Fitting a nanobody to a GIY-YIG domain-containing protein

A surface that mixes exposed backbone, greasy side chains and charged groups poses a difficult chemical problem: a binder has to cover the nonpolar parts while compensating every polar group it takes away from water. Our site, formed from strands and helices of a GIY-YIG domain-containing protein, was such a surface. Every structure and binding effect described here was computed, not measured.

The target sequence was: MNYTYILRCADGSLYCGWTNHLDKRIEAHNLGKGAKYTKGRRPVTLAYYEEFTTREEAMKREAAIKRLSRQEKLKLID

The starting nanobody was: EVQLLESGGGEVQPGGSLRLSCAASGFTFSSKAMSWYRQAPGKQREWVSTINSLGNTKYAESVKGRFTISRDNAKNTLYLQMSSLRAEDTAVYYCAKTPAGTGLQPLPAENITYWGQGTLVTVKP

The predicted pose of the binder on its target:
């Protein structure tokens, strides 16, 4: 299973990614092994995710979410 | 403010049945996946079941065939019908808002932000 996700960072910013191991990926972010953006903004929490059977769907959705404004991302998180 | 309020717990004999309810407010209930977790004395809180916004369900192996998760979106209410109860089902049961709409992936309890207060289910020896 593949996932597109939004993290809420410690400074309140939102980070979007994709993974095939959601819980391990969140743990990696909080250990400072996830992404440069989140390393200095830890701890992060999982704010939102969507589940897909294919990697291609998850990556396409990640790209789409990254184009959203902060307000639009917040509406997904609701 | 997200609020989750469980009810329906109580004492029951082995083999008995109970129906738990969780009243939800403060978010768009119909668009979110919802879960039940449970915590037995001295144990970690463990995932029991999830229902997504489409009505698809997933169960922990230990409860499969005995528990049924359901939802009523008009009443913003999550349910857990428990049957064939056993002593090992004794626990506090928690309603959880998961951060997903259609996902069914069981999440470790540490990834869950919003919990109800819990309702106690005791299966007598």
């Amino acid at each position: 299973m593949n996932y597109t996700y939004i993290l809420r960072c410690a400074d309140g910013s939102l980070y979007c990614g994709w993974t095939n191991h959601l819980d391990k990926r969140i743990e990696a972010h909080n250990l400072g092994k996830g992404a440069k953006y989140t390393k200095g903004r830890r701890p992060v929490t999982l704010a939102y995710y969507e589940e897909f059977t294919t990697r291609e769907e998850a990556m396409k959705r990640e790209a789409a979410i990254k184009r959203l404004s902060r307000q639009e991302k917040l509406k997904l998180i609701d | 403010e997200v609020q989750l309020l469980e009810s329906g717990g109580g004492e029951v004999q082995p083999g008995g049945s109970l129906r738990l309810s969780c009243a939800a407010s403060g978010f768009t209930f119909s668009s979110k996946a919802m879960s039940w977790y449970r915590q037995a004395p001295g144990k970690q809180r463990e995932w029991v079941s999830t229902i997504n916004s489409l009505g698809n369900t997933k169960y922990a192996e230990s409860v499969k065939g005995r528990f049924t998760i359901s939802r009523d979106n008009a009443k913003n209410t999550l349910y857990l019908q428990m049957s064939s109860l056993r002593a090992e089902d004794t626990a506090v049961y928690y309603c959880a808002k998961t951060p997903a709409g259609t996902g069914l992936q069981p999440l470790p309890a540490e990834n869950i932000t919003y919990w109800g207060q819990g309702t106690l289910v005791t299966v007598k020896p």

Numbering runs sequentially along each chain and follows no antibody scheme. At the outset, the binder's CDR3 loop lay along the target strand around Y49 and reached target Y3 and D23, while CDR1 met target D78. Each variant was made from the running best and compared with it.

With P99D installed in CDR3, the nanobody was predicted to be an inferior binder. The proline had rested against target L46, its backbone hydrogen-bonded to that of target Y49. The variant could not be placed reliably, but a carboxylate plausibly suited that leucine poorly, and the loop may have missed proline's rigidity. Proline stayed.

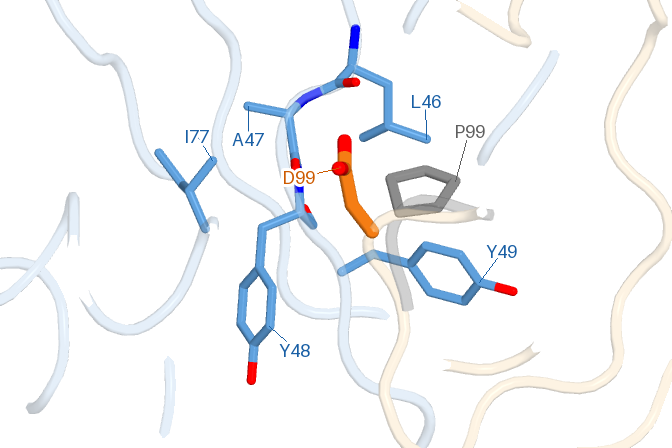
P99D is laid onto the earlier pose, with the old side chain gray, the new one orange, and target residues including L46 and Y49 blue. In every panel, a dashed line is a polar contact in that particular model; only those that persist from model to model count as bonds in the text.

When the binder carried G101S/N111Y, both in CDR3, its predicted affinity rose sharply. The asparagine had only grazed D23 and I26 on a target helix, whereas tyrosine settled against both. The serine, like the glycine before it, made only glancing contact near target Y49. A broad ring covering the helix seemed the likelier explanation, although the substitutions were not tested separately. Both entered the running best.

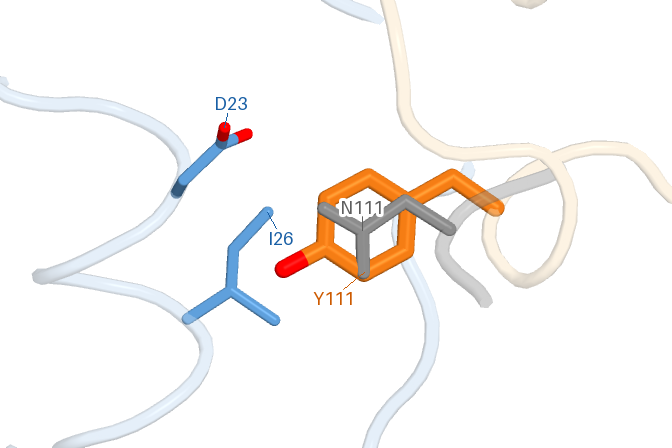
Binder N111Y is shown beside target D23 and I26.

The G103Y/Q105L variant showed much poorer binding in the prediction. Binder G103 had brushed target Y49 and E51, while Q105 had hydrogen-bonded to target Y3 and lain against both Y3 and Y49. No dependable pose emerged. Leucine's inability to form a side-chain hydrogen bond, or the exchange of flexible glycine for a bulky ring, could have been responsible. Neither was kept.

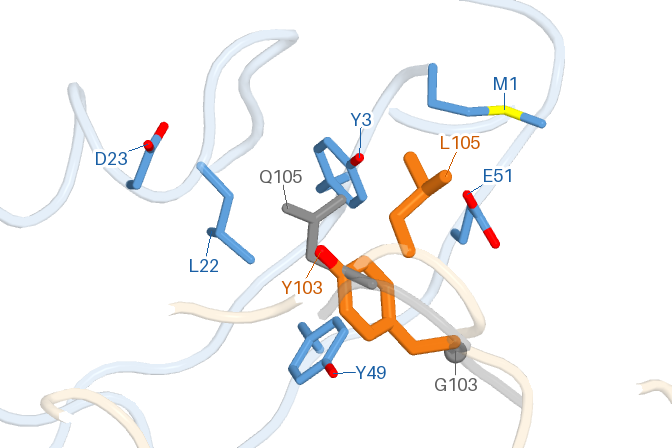
Binder G103Y/Q105L is shown with target Y3, Y49, E51 and their neighbors.

On introducing T98S, what we saw was far looser predicted binding. This CDR3 threonine had made no persistent contact with the target, and the variant had no trustworthy pose, so contacts did not explain the loss. Perhaps threonine's branched side chain helped shape the loop. It was retained.

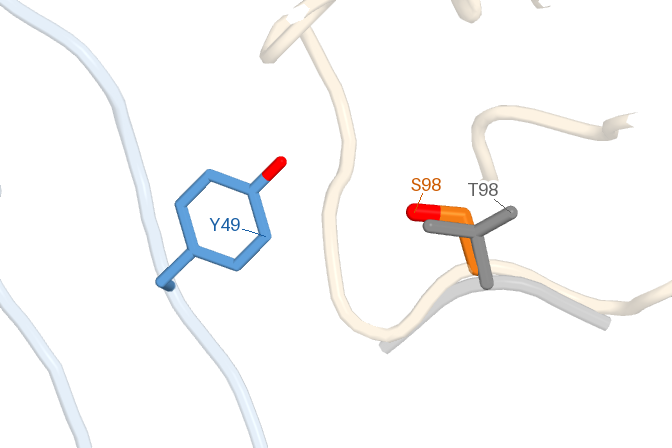
Binder T98S is shown with target Y49.

Computed binding strength for the L104Y variant seemed lower than for the running best. The leucine had used its backbone to hydrogen-bond with target Y49 and E51. With tyrosine, only the E51 bond remained, and binder Q105 no longer leaned on target Y49. The larger ring may have nudged CDR3 out of alignment, and leucine stayed.

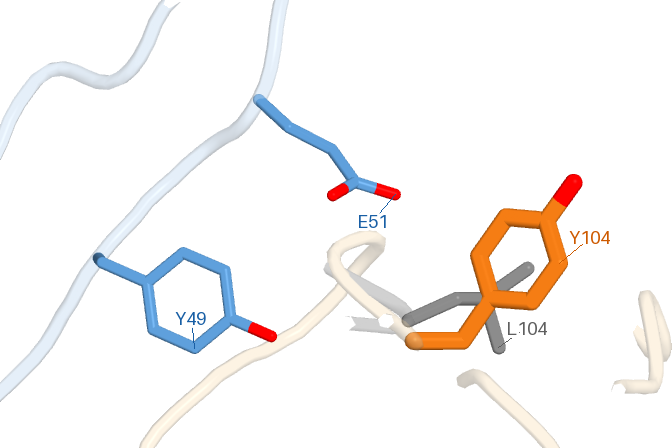
Binder L104Y appears alongside target Y49 and E51.

With L107Y installed, the nanobody proved a far inferior binder in the calculation. The leucine had nestled against target L46 and Y49, a natural match for a nonpolar side chain. The variant's placement was uncertain, so we could only infer that a longer, polar-tipped ring fitted that space badly. It was set aside.

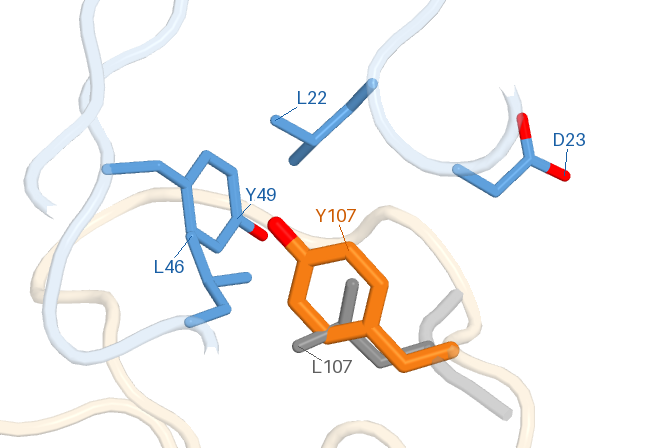
Binder L107Y is drawn among target L22, D23, L46 and Y49.

When the binder carried T113R, near the end of CDR3, its predicted affinity rose. Threonine had made no lasting target contact, and the arginine came close to target R8. Like charges ordinarily repel, so the contacts offered no simple explanation. Arginines can, however, stack their flat guanidinium groups, which may have helped here. T113R joined the running best.

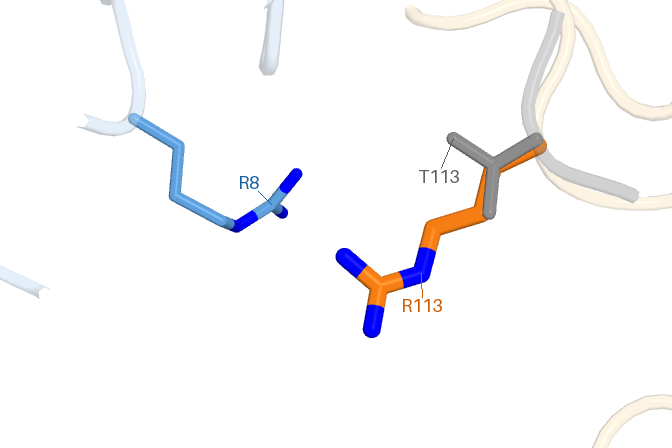
Binder T113R is shown near target R8.

The R113D variant showed much poorer computed binding. Aspartate removed the like-charge pairing with target R8 but found no stable contact of its own. Binder P99 gained packing against target Y49, yet hydrogen bonds were lost between the binder's L104 backbone and target Y49, and between binder Y111 and target D23. The cost may therefore have been spread along the loop. Arginine remained.

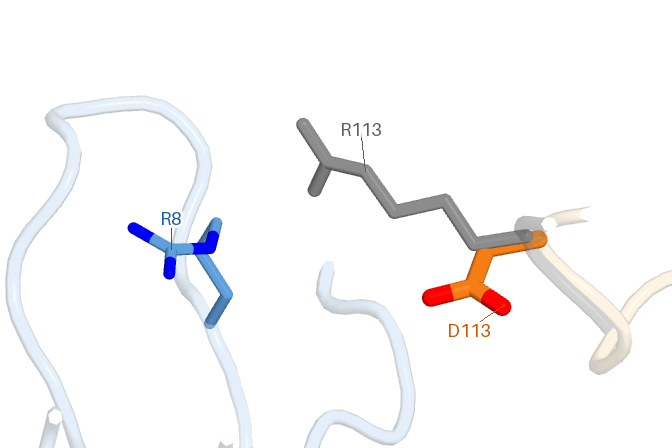
Binder R113D is shown with target R8.

On introducing Y111K, we saw much looser modelled binding. Tyrosine had hydrogen-bonded to target D23 and covered D23, I26 and L46. Lysine, despite a charge complementary to D23, only skimmed the helix. Binder S101 gained a hydrogen bond to target Y48, but binder L104, Q105 and L107 all lost contacts. A slender chain apparently could not replace the ring, which stayed.

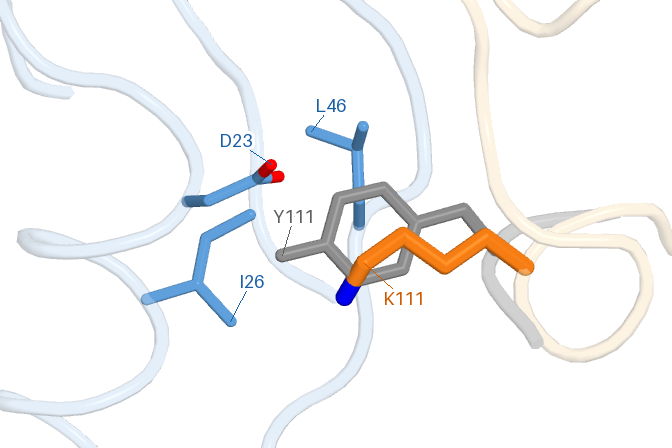
Binder Y111K appears with target D23, I26 and L46.

Predicted binding strength for the Q105R variant seemed higher than for the running best. Arginine gave up glutamine's hydrogen bond to target Y3 and the backbone bond to target E51, and binder L107 lost its packing against target L46. In exchange, the arginine reached target L22 and formed a salt bridge with D23 while still lying against Y3 and Y49. A long stem across the nonpolar patch, ending in a charge beside an acid, probably outweighed the losses. Q105R was carried forward.

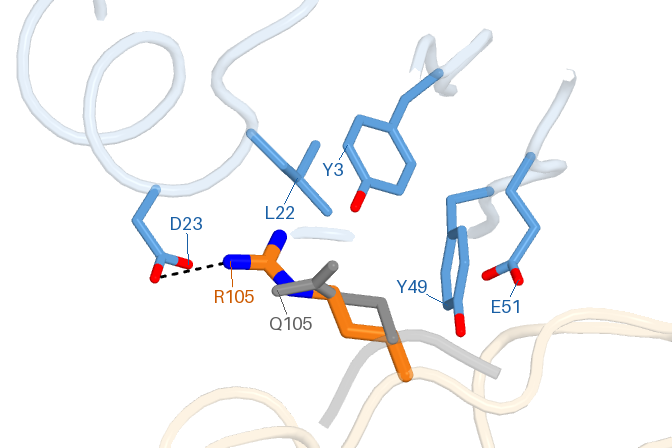
Binder Q105R is drawn among target Y3, L22, D23, Y49 and E51.

With K32M installed in CDR1, the nanobody came out as an inferior binder in the prediction. Lysine had rested against target D78 and donated hydrogen bonds to the backbone of target L76 and D78. Methionine, similar in length but lacking a donor, merely brushed target L76 and I77. The ammonium group seemed to be what mattered, and lysine was kept.

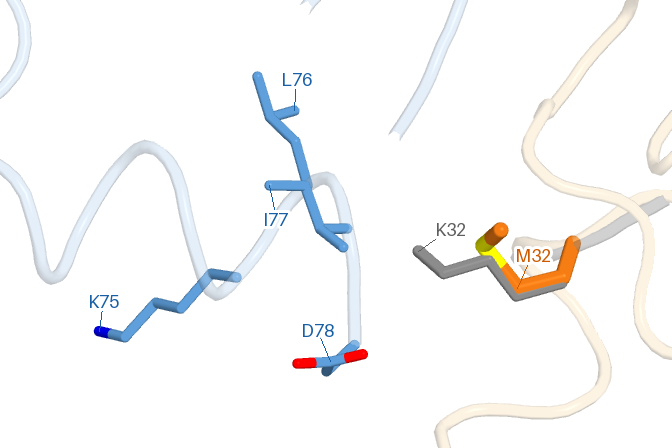
Binder K32M is shown beside target K75, L76, I77 and D78.

When the binder carried R113D, now alongside R105, its predicted affinity fell steeply. Binder R113 had been pressed against target R8, and aspartate replaced that contact with a salt bridge. Binder K32 and P99 also gained contacts, but backbone hydrogen bonds from binder L104 to target E51 and from binder R105 to target Y49 disappeared. As before, aspartate seemed to loosen the loop's pairing with the strand, and it was dropped.

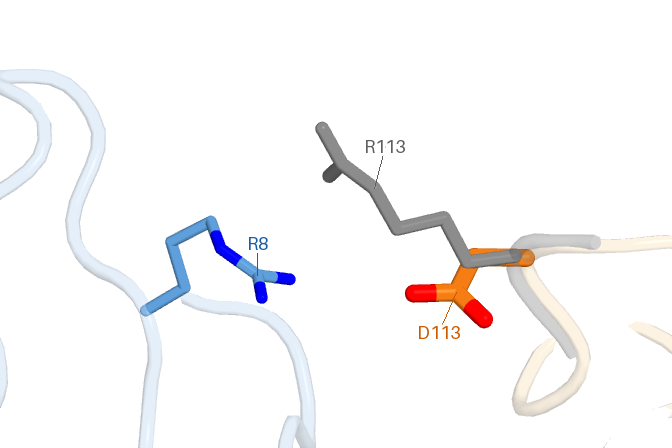
Binder R113D is drawn next to target R8.

The P99W variant showed far poorer predicted binding. No credible pose was found to compare with proline's fit against target L46 and Y49. Since both a small acid and a large aromatic had fared badly here, proline's compact shape and constrained backbone probably mattered more than greasiness alone. The running best stood.

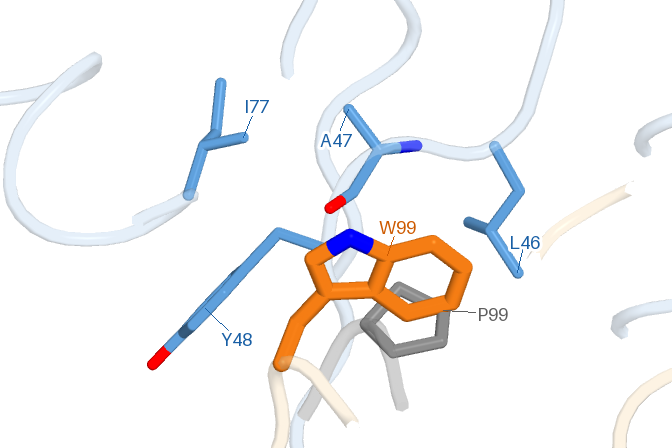
Binder P99W appears with target L46, A47, Y48 and I77.

On introducing Y111K with R105 present, we saw far looser computed binding. The tyrosine's hold on target D23, I26 and L46 gave way to no sustained contact at all. Binder K97 gained packing against target D78, but binder K32 lost its bond to target L76, and binder R105 came off target Y3. The ring again appeared to support the wider interface, and it was retained.

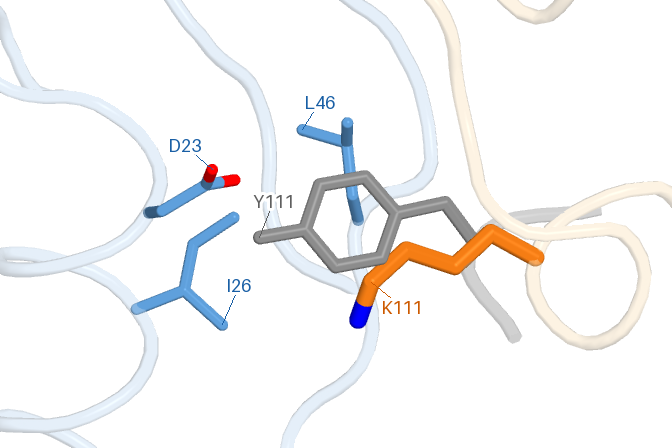
Binder Y111K is shown with target D23, I26 and L46.

Modelled binding strength for the R105Y/R113K variant seemed much lower than for the running best. Tyrosine covered the same target patch but traded the salt bridge with D23 for a hydrogen bond. Lysine kept a positive charge near target R8 without arginine's packing. Although binder L107 and P108 gained contacts, binder Y111 lost its hydrogen bond to target D23 and its contact with L46. Either substitution could have caused the decline, and neither was kept.

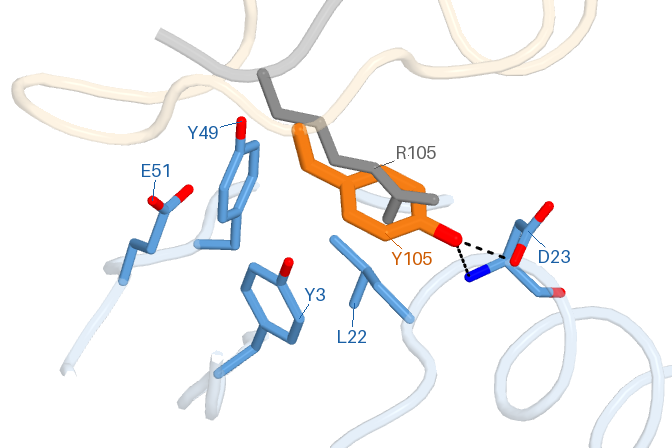
Binder R105Y is drawn among target Y3, L22, D23, Y49 and E51.

With A100Y/R105F installed, the nanobody was predicted to be a far inferior binder. The small alanine had sat against target Y49, and the arginine had paired with target D23. Without a reliable pose, we could not distinguish possible crowding by tyrosine from phenylalanine's inability to form a salt bridge. Both were discarded.

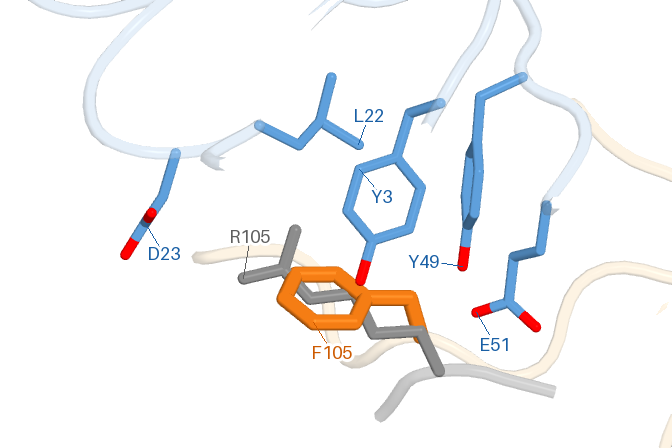
Binder R105F appears with target Y3, L22, D23, Y49 and E51.

The best design overall carried G101S/Q105R/N111Y/T113R. It was predicted to bind far better than the starting nanobody, and its interface was modelled with confidence.

Its sequence was: EVQLLESGGGEVQPGGSLRLSCAASGFTFSSKAMSWYRQAPGKQREWVSTINSLGNTKYAESVKGRFTISRDNAKNTLYLQMSSLRAEDTAVYYCAKTPASTGLRPLPAEYIRYWGQGTLVTVKP

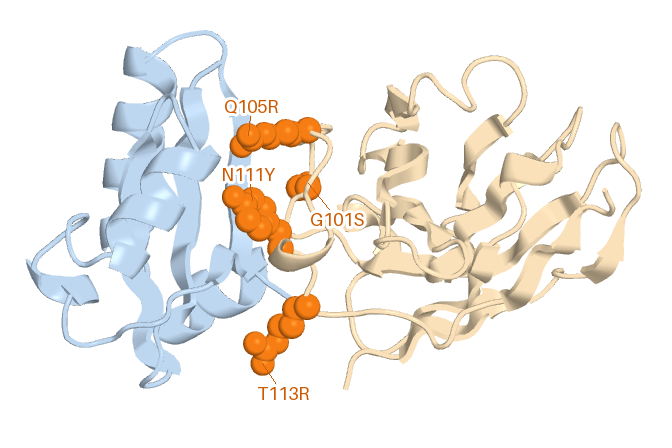
The final complex is shown with the target pale blue, the binder pale orange, and the side chains changed by G101S/Q105R/N111Y/T113R as orange spheres.

So what did this target want? The predictions favored a CDR3 whose backbone, at positions 99, 104 and 105, hydrogen-bonded with target Y49 and E51, while binder P99, A100 and L107 supplied modestly sized nonpolar side chains over target L46 and Y49. They favored tyrosine at binder position 111 to cover target I26 and L46 and bond to D23, and arginine at 105 to cross the aromatic patch and reach that same acid. Lysine at binder position 32 suited the target's terminal backbone, and arginine at 113 suited target R8 despite their shared charge.

The predictions argued against aspartate at binder position 113 and lysine at 111, however attractive the charge pairing looked, and against removing the donor at 32, trimming T98 or replacing P99. Every variant that added an aromatic ring between binder positions 99 and 107 also fared worse, although some carried a second substitution. Along that stretch, the designs that did best left the loop's fit against the strand largely intact.